Review of nanobody mutants against a YbaK domain protein

The target was a YbaK/aminoacyl-tRNA synthetase-associated domain-containing protein from Alcaligenaceae.

Target sequence: MEVHDQLRALLDEQGVTYKLLRHAAEGRSEAVAAIRGTAVGQGAKALVCRVKISSNKRANVLAVFPADRQADLDAIAQACGGKKASLASRELARELTGCEIGAIPPFTFNPDLELLVDSTLGQRYEEIVFNAGRLDASILMRADDYLRLVAPRTAPFSSERAAETASEPQAAAARS

Starting nanobody sequence: EVQLVESGGGLVQAGGSLRLSCVASGITVSSSILAWYRQPPGNERDWVATINGDRTEYADSVKGRFTVSRDNAKNTLYLQMNSLEPEDTATYYCWDLYNVIWGQGTLVTVSS

Modelled complex:
């Protein structure tokens, strides 16, 4: 079962109200927000990180935060009790999530991938929106419903981006 | 049930203007997220513009030249295209993001 179908089945089974949007394939946060006609900050951006816990232990973390902010890798490491965080490679991210970069929803279906949600998510907008396992499909749902459903570990790991054409870490790596 | 019908395409010289129309039935334009896409000959469909409530968004290639709008009383979406360039030659489609419906399109040809 593809992640998109798995996610919709979860939301349907839990009785969550959501809207499915179909659009041109796009994984970059600013570009897809324009295509959806939504504010960039409504986006729930998902970033796959590797966190070094000790010399012999690493954790894989799906860091979820508002798409108009940037993730602080040191803060992510600290929230996980680790020493250092880095972005997962494109290949590892695909392996852990079953999704292309930019299509990763703010959900994990893999016990080897822990969810970490930025404490600012859901504070500015009643609804969040995200690519739903596909680059050409998005789900719009209430932020409160998301947080209740996933009951995530939270931490303050994002900050406001510089007022320029900031690239998302995963998207920036893909563009290079 | 849902139907989108594009019109207003034609041949125009570079620097000219056209207004495209998309008449909708089975949906209410004022409460929908609607977009314009275009498909240049031999190429994939490209996003052009989206309207959602009072928010309008444009692809970089058309920003400042194209304006999306709607007439709620006529249940119609518009695309005003100014300062047309040969690169704007394409079949133009309107799109309803919720109902996954393409219209038949209207051809715009921009000559040098």
């Amino acid at each position: 079962m593809e992640v998109h179908d798995q996610l919709r089945a979860l939301l349907d089974e839990q009785g969550v109200t959501y809207k499915l949007l179909r659009h041109a394939a796009e994984g970059r946060s600013e570009a897809v927000a324009a295509i959806r006609g939504t504010a960039v900050g409504q986006g729930a951006k998902a970033l796959v990180c590797r966190v070094k816990i000790s010399s012999n232990k690493r954790a894989n973390v799906l860091a979820v935060f508002p798409a108009d902010r940037q993730a602080d890798l040191d803060a992510i490491a600290q929230a996980c009790g680790g020493k250092k965080a880095s972005l997962a490679s494109r290949e590892l991210a695909r392996e852990l999530t079953g999704c292309e970069i930019g299509a990763i929803p703010p959900f994990t279906f893999n016990p080897d991938l822990e969810l970490l949600v930025d404490s600012t998510l859901g504070q500015r907008y009643e609804e969040i929106v995200f690519n739903a396992g596909r680059l050409d499909a998005s789900i719009l749902m209430r932020a409160d419903d998301y947080l209740r459903l996933v009951a995530p570990r939270t931490a303050p790991f994002s900050s406001e981006r510089a007022a320029e054409t900031a690239s998302e870490p995963q998207a920036a790596a893909a563009r290079s | 049930e849902v139907q989108l019908v594009e019109s207003g395409g034609g041949l125009v010289q570079a620097g000219g203007s056209l207004r495209l129309s998309c008449v909708a039935s089975g949906i209410t334009v004022s409460s929908s997220i609607l977009a314009w896409y275009r498909q240049p000959p031999g190429n994939e469909r490209d996003w052009v513009a989206t309207i959602n409530g009072d928010r309008t968004e444009y692809a970089d290639s058309v920003k400042g030249r194209f304006t999306v709008s709607r007439d709620n009383a006529k249940n119609t979406l518009y695309l005003q295209m100014n300062s047309l360039e040969p690169e704007d030659t394409a079949t133009y489609y309107c799109w309803d993001l919720y109902n996954v419906i393409w219209g038949q399109g209207t051809l715009v040809t921009v000559s040098s």

All structures and outcomes described here were predicted by computation, and none was checked by experiment.

Mutant 1. T56I replaced a threonine in the binder's CDR2 that had no steady contact with the target. Carrying T56I, the nanobody was predicted to bind about as well as the starting design, which remained the reference. Ile56 found no lasting partner either, so the added hydrophobic surface probably had nothing to bury against.

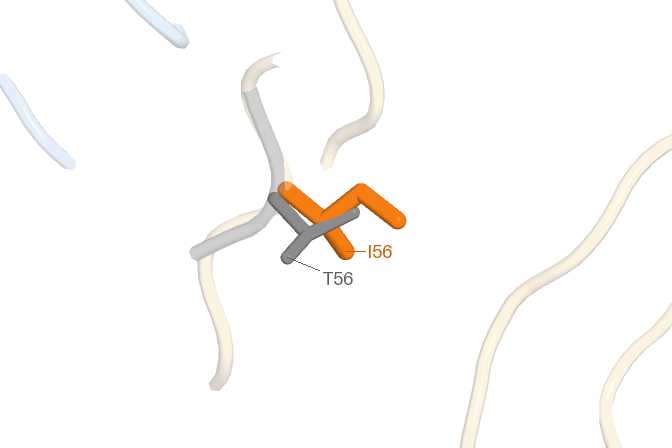
T56I, with the old side chain in gray and the new one in orange; target residues, blue in close-ups, are too distant to be drawn here. Here and below, any dashes link polar atoms that lie close in one sampled model; the text counts only contacts that most of the models share.

Mutant 2. I33Q put a polar amide in place of the CDR1 isoleucine that rested against the target's Leu21. With I33Q, the predicted association deteriorated, and the swap was dropped. The mutant could not be placed reliably on the target, but a plausible reason was that glutamine made a poorer partner for the nonpolar leucine.

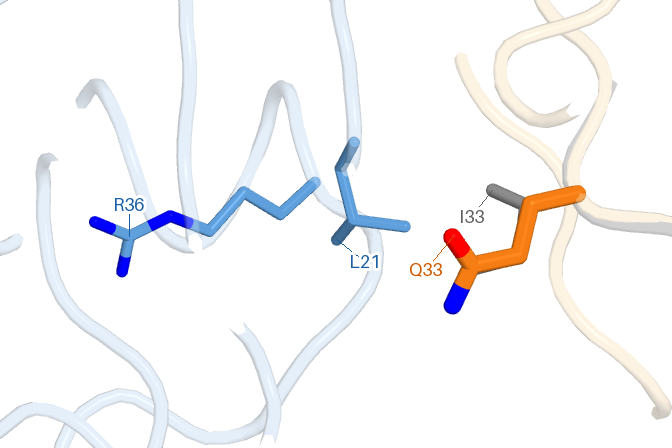
I33Q laid onto the reference pose, with target Leu21 and Arg36.

Mutant 3. I33W exchanged the same isoleucine, the partner of target Leu21, for a large aromatic residue. Taken on its own, I33W was predicted to favor binding, and this mutant became the reference. Trp33 kept the Leu21 contact, reached target Lys19 and hydrogen-bonded to the backbone of target Arg36. The indole probably suited this spot because it combined a broad nonpolar face with a hydrogen-bond donor.

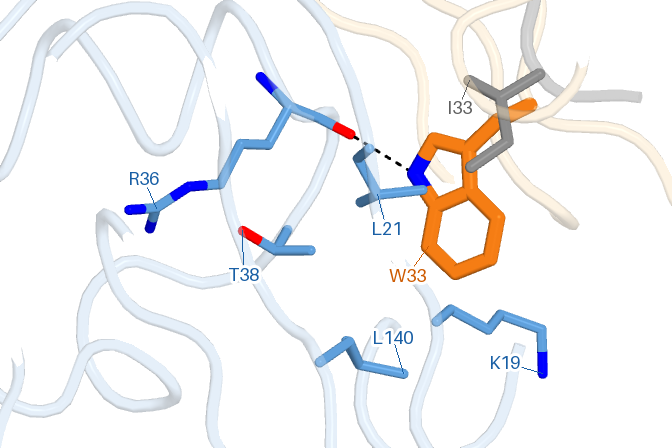
I33W among target Lys19, Leu21, Arg36, Thr38 and Leu140.

Mutant 4. R55K kept the positive charge of a CDR2 arginine that lay along the target loop of Gly37, Thr38 and Ala39. Set against the reference, the R55K mutant was modelled as a far weaker binder and was discarded. No dependable structure of the complex emerged. Charge alone was apparently insufficient, and the loop may have needed arginine's longer reach and flat guanidinium group.

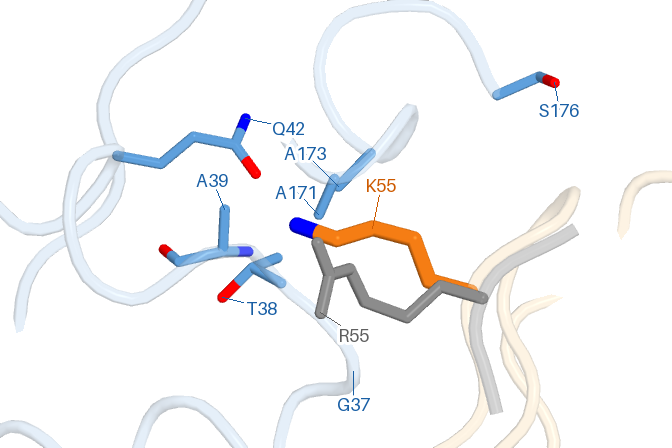
R55K laid onto the reference pose, with target residues including Gly37, Thr38 and Ala39.

Mutant 5. W95L substituted leucine for a CDR3 tryptophan that pressed against target Arg22 and hydrogen-bonded to its backbone. Carrying W95L, the nanobody was expected to bind far more weakly, so the reference stood. Its position on the target became uncertain. Leucine has neither an aromatic face nor a side-chain donor, and losing either could have explained the result.

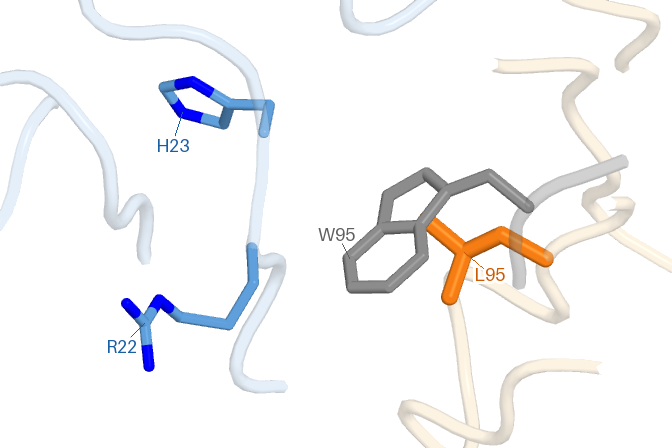
W95L beside target Arg22 and His23.

Mutant 6. W95Y placed a phenol ring where the binder's indole had met target Arg22 and its backbone. With W95Y, the computed association improved, and the swap joined I33W in the reference. Tyr95 preserved both the packing and the backbone hydrogen bond, suggesting that the position needed an aromatic ring bearing a donor. The contacts did not explain why tyrosine outdid tryptophan.

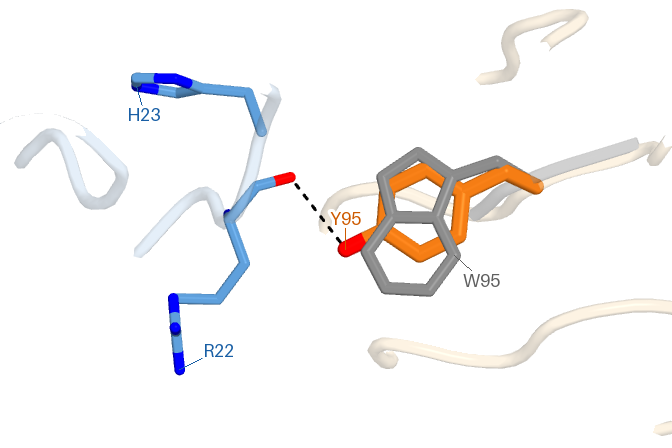
W95Y beside target Arg22 and His23.

Mutant 7. Y95R changed the new tyrosine, with its packing and hydrogen bond to target Arg22, to arginine. In isolation, Y95R was predicted to disfavor binding strongly, and Tyr95 stayed. The mutant had no well-defined binding pose. Arginine could donate hydrogen bonds, but it lacked the aromatic ring and would have brought a positive charge next to the target's own arginine, probably a poor pairing.

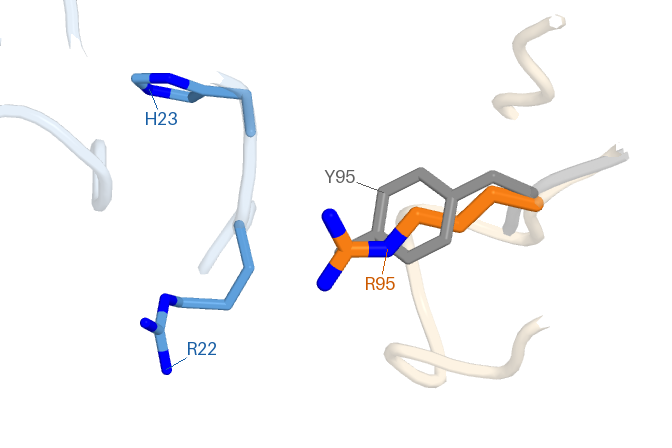
Y95R laid onto the reference pose, with target Arg22 and His23.

Mutant 8. L97E introduced an acid at a CDR3 leucine whose backbone hydrogen-bonded to the backbone of Arg22, in a target strand. Compared with the reference, the L97E mutant was a far weaker predicted binder and was not kept. Its contacts could not be read with confidence. Glutamate could in principle have made the same backbone bond, so the cost may have come from holding a charge in a partly buried place.

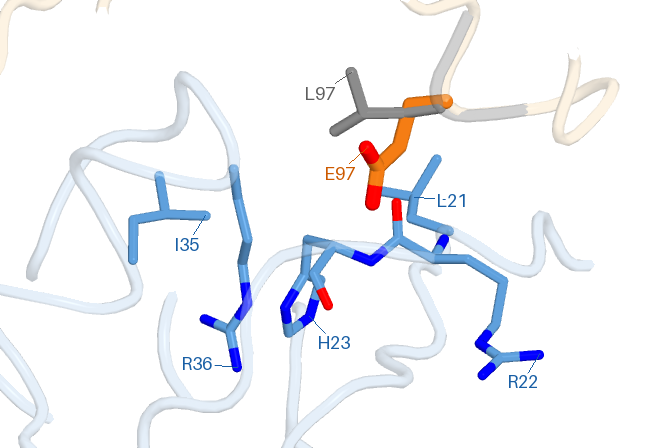
L97E laid onto the reference pose, with target Leu21, Arg22, His23, Ile35 and Arg36.

Mutant 9. Y98D put aspartate in place of a CDR3 tyrosine that, in the reference, leaned on target Lys19. Carrying Y98D, the nanobody showed about the same predicted binding, and Tyr98 was retained. Asp98 still touched Lys19 and also formed a salt bridge with it. The charge pair may only have repaid the loss of the ring and the cost of shedding water.

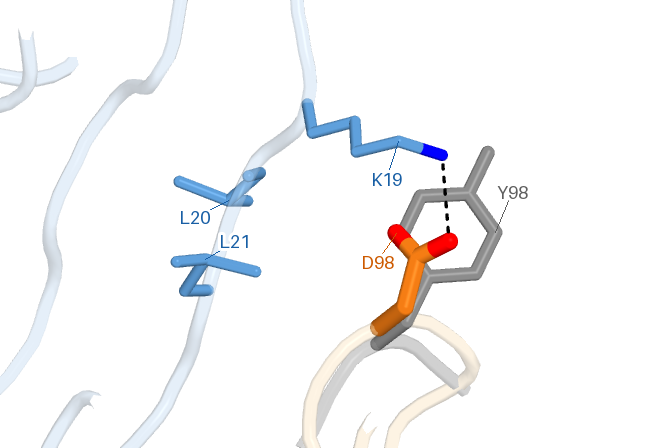
Y98D with target Lys19, Leu20 and Leu21.

Mutant 10. S31T added a methyl group to a CDR1 serine that made no consistent contact with the target. With S31T, the modelled association improved, and the swap entered the reference. Thr31 had no steady partner on the target either, so the contacts did not account for the gain. An effect of the branched side chain on the shape of CDR1 was one possibility.

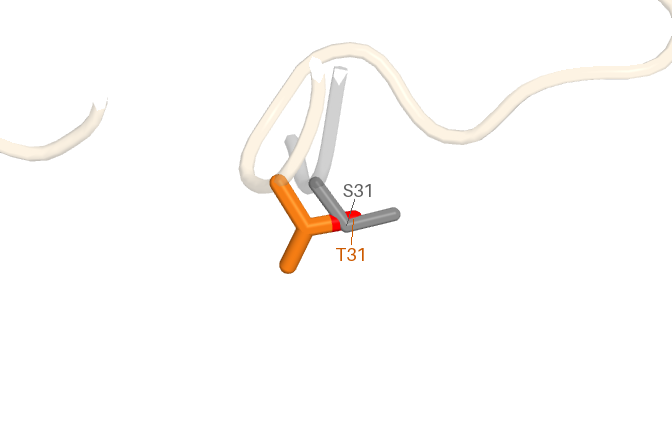
S31T, with no target residue near enough to be drawn.

Mutant 11. V100T exchanged a methyl for a hydroxyl on the CDR3 valine that sat against target Arg22. By itself, V100T was computed to favor binding, and it was carried forward. Thr100 maintained the contact without gaining a hydrogen bond to the target. A similarly shaped but more polar residue may have been a better neighbor for arginine, although the contacts did not establish this.

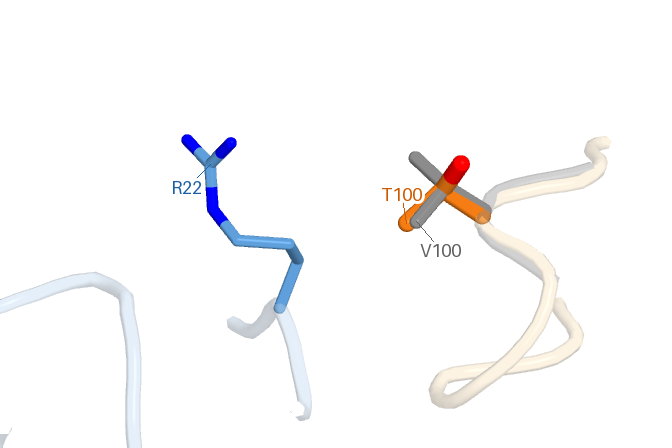
V100T beside target Arg22.

Mutant 12. W33V put valine in place of the CDR1 tryptophan, which by then touched target Leu21, Thr38 and Leu140 and still bonded to the Arg36 backbone. Set against the reference, the W33V mutant was predicted to bind far more weakly, and Trp33 stayed. Val33 only grazed Arg36, although the binder's Asn52 gained a hydrogen bond to that residue's backbone. Valine was probably too short to span the surface that the indole had covered.

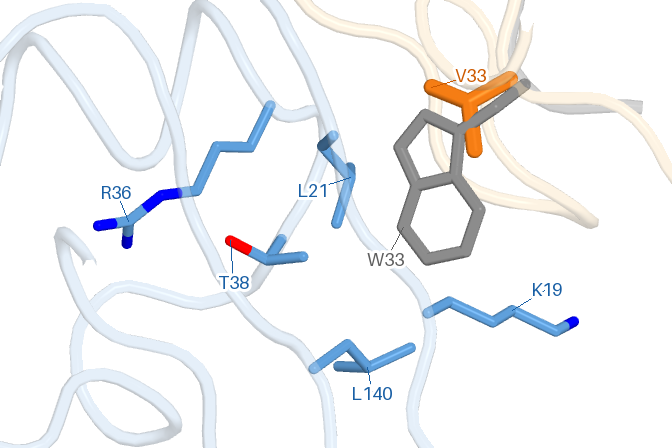
W33V among target Lys19, Leu21, Arg36, Thr38 and Leu140.

Mutant 13. E57Y replaced a CDR2 glutamate that touched Ala34 in a target helix. Carrying E57Y, the nanobody was expected to be a far weaker binder, and the reference was unchanged. Tyr57 contacted target Ala34, Gly37 and Pro169 and hydrogen-bonded to the Thr38 backbone, while the binder's Leu97 gained contact with target Arg36. However, the binder's Arg55 lost its hold on Gly37 and Thr38. The ring may have competed with Arg55 for this loop, displacing contacts worth more than its own.

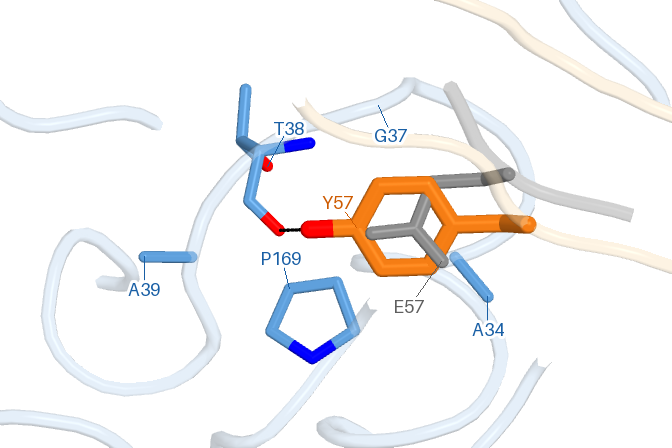
E57Y with target Ala34, Gly37, Thr38, Ala39 and Pro169.

Mutant 14. T50N substituted asparagine for a CDR2 threonine that hydrogen-bonded to the backbone of target Ile35 and lay against target Gly37. Taken alone, T50N was predicted to disfavor binding heavily, and it was dropped. No trustworthy pose was obtained. The hydrogen bond may have depended on the exact placement of threonine's hydroxyl, which a longer amide would have struggled to reproduce.

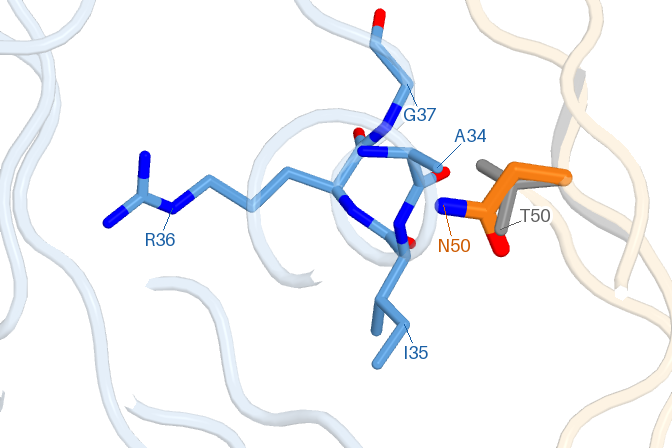
T50N laid onto the reference pose, with target Ala34, Ile35, Arg36 and Gly37.

Mutant 15. E57W placed tryptophan at the binder's Glu57, the neighbor of target Ala34. Relative to the reference, the E57W mutant was modelled as a weaker binder and was set aside. Trp57 touched target Ala34 and Gly37, and the binder's Leu97 again met target Arg36. The binder's Arg55 lost Gly37 and Thr38, and its Thr50 also lost Gly37. Both aromatic swaps thus seemed to crowd their neighbors off the target loop, though the contacts did not explain why tryptophan cost less than tyrosine.

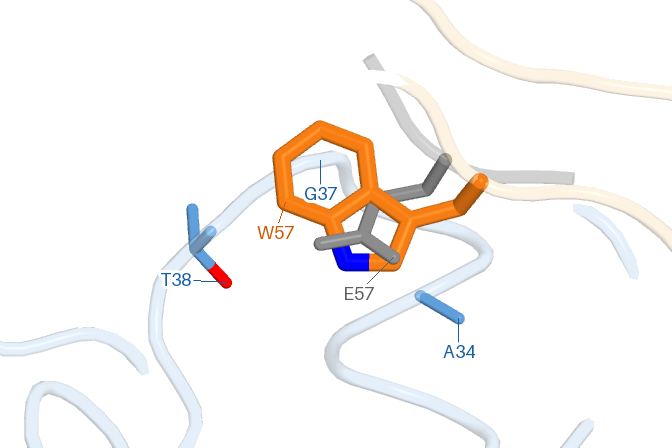
E57W with target Ala34, Gly37 and Thr38.

The best design was mutant 11, which combined S31T, I33W, W95Y and V100T. It was predicted to bind far better than the starting nanobody, and its interface was modelled with confidence.

Final sequence: EVQLVESGGGLVQAGGSLRLSCVASGITVSTSWLAWYRQPPGNERDWVATINGDRTEYADSVKGRFTVSRDNAKNTLYLQMNSLEPEDTATYYCYDLYNTIWGQGTLVTVSS

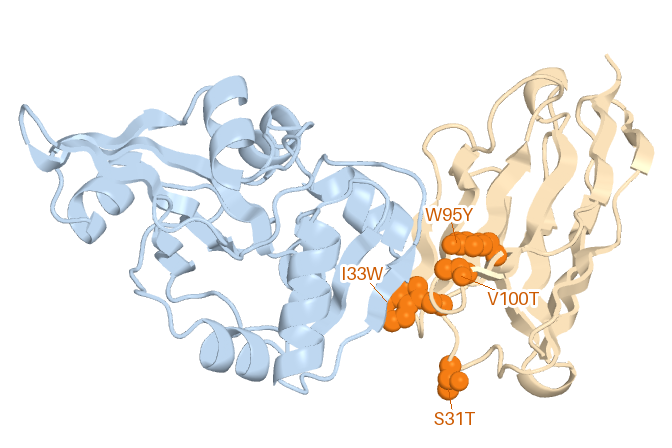
The whole final complex, with the target in pale blue, the binder in pale orange and the side chains that differ from the start as orange spheres.

The predictions favored a binder that gripped two stretches of the target, Lys19 to Ala24 and Ala34 to Ala39, through close packing and hydrogen bonds to the backbone. Around target Arg22, they preferred an aromatic donor at binder position 95, with tyrosine the best tried, along with leucine over glutamate at 97 and threonine over valine at 100. At binder position 33 they favored tryptophan, which was large enough to bridge both stretches. Along the second stretch, they preferred the binder's original compact Thr50, long Arg55 and nonaromatic Glu57. The binder's Tyr37 and Trp47 in the framework and Asn52 in CDR2 contacted the target too, but were never varied.

Elsewhere on the binder, position 98 accepted tyrosine or aspartate, 56 accepted threonine or isoleucine, and threonine helped at 31 without steady contact. The predictions argued against glutamine or a small side chain at 33, losing the ring at 95, an acid at 97, and aromatic bulk at 57, even when it added contacts. They also argued against the seemingly conservative R55K and T50N, where keeping the charge or polarity without the shape appeared to be insufficient.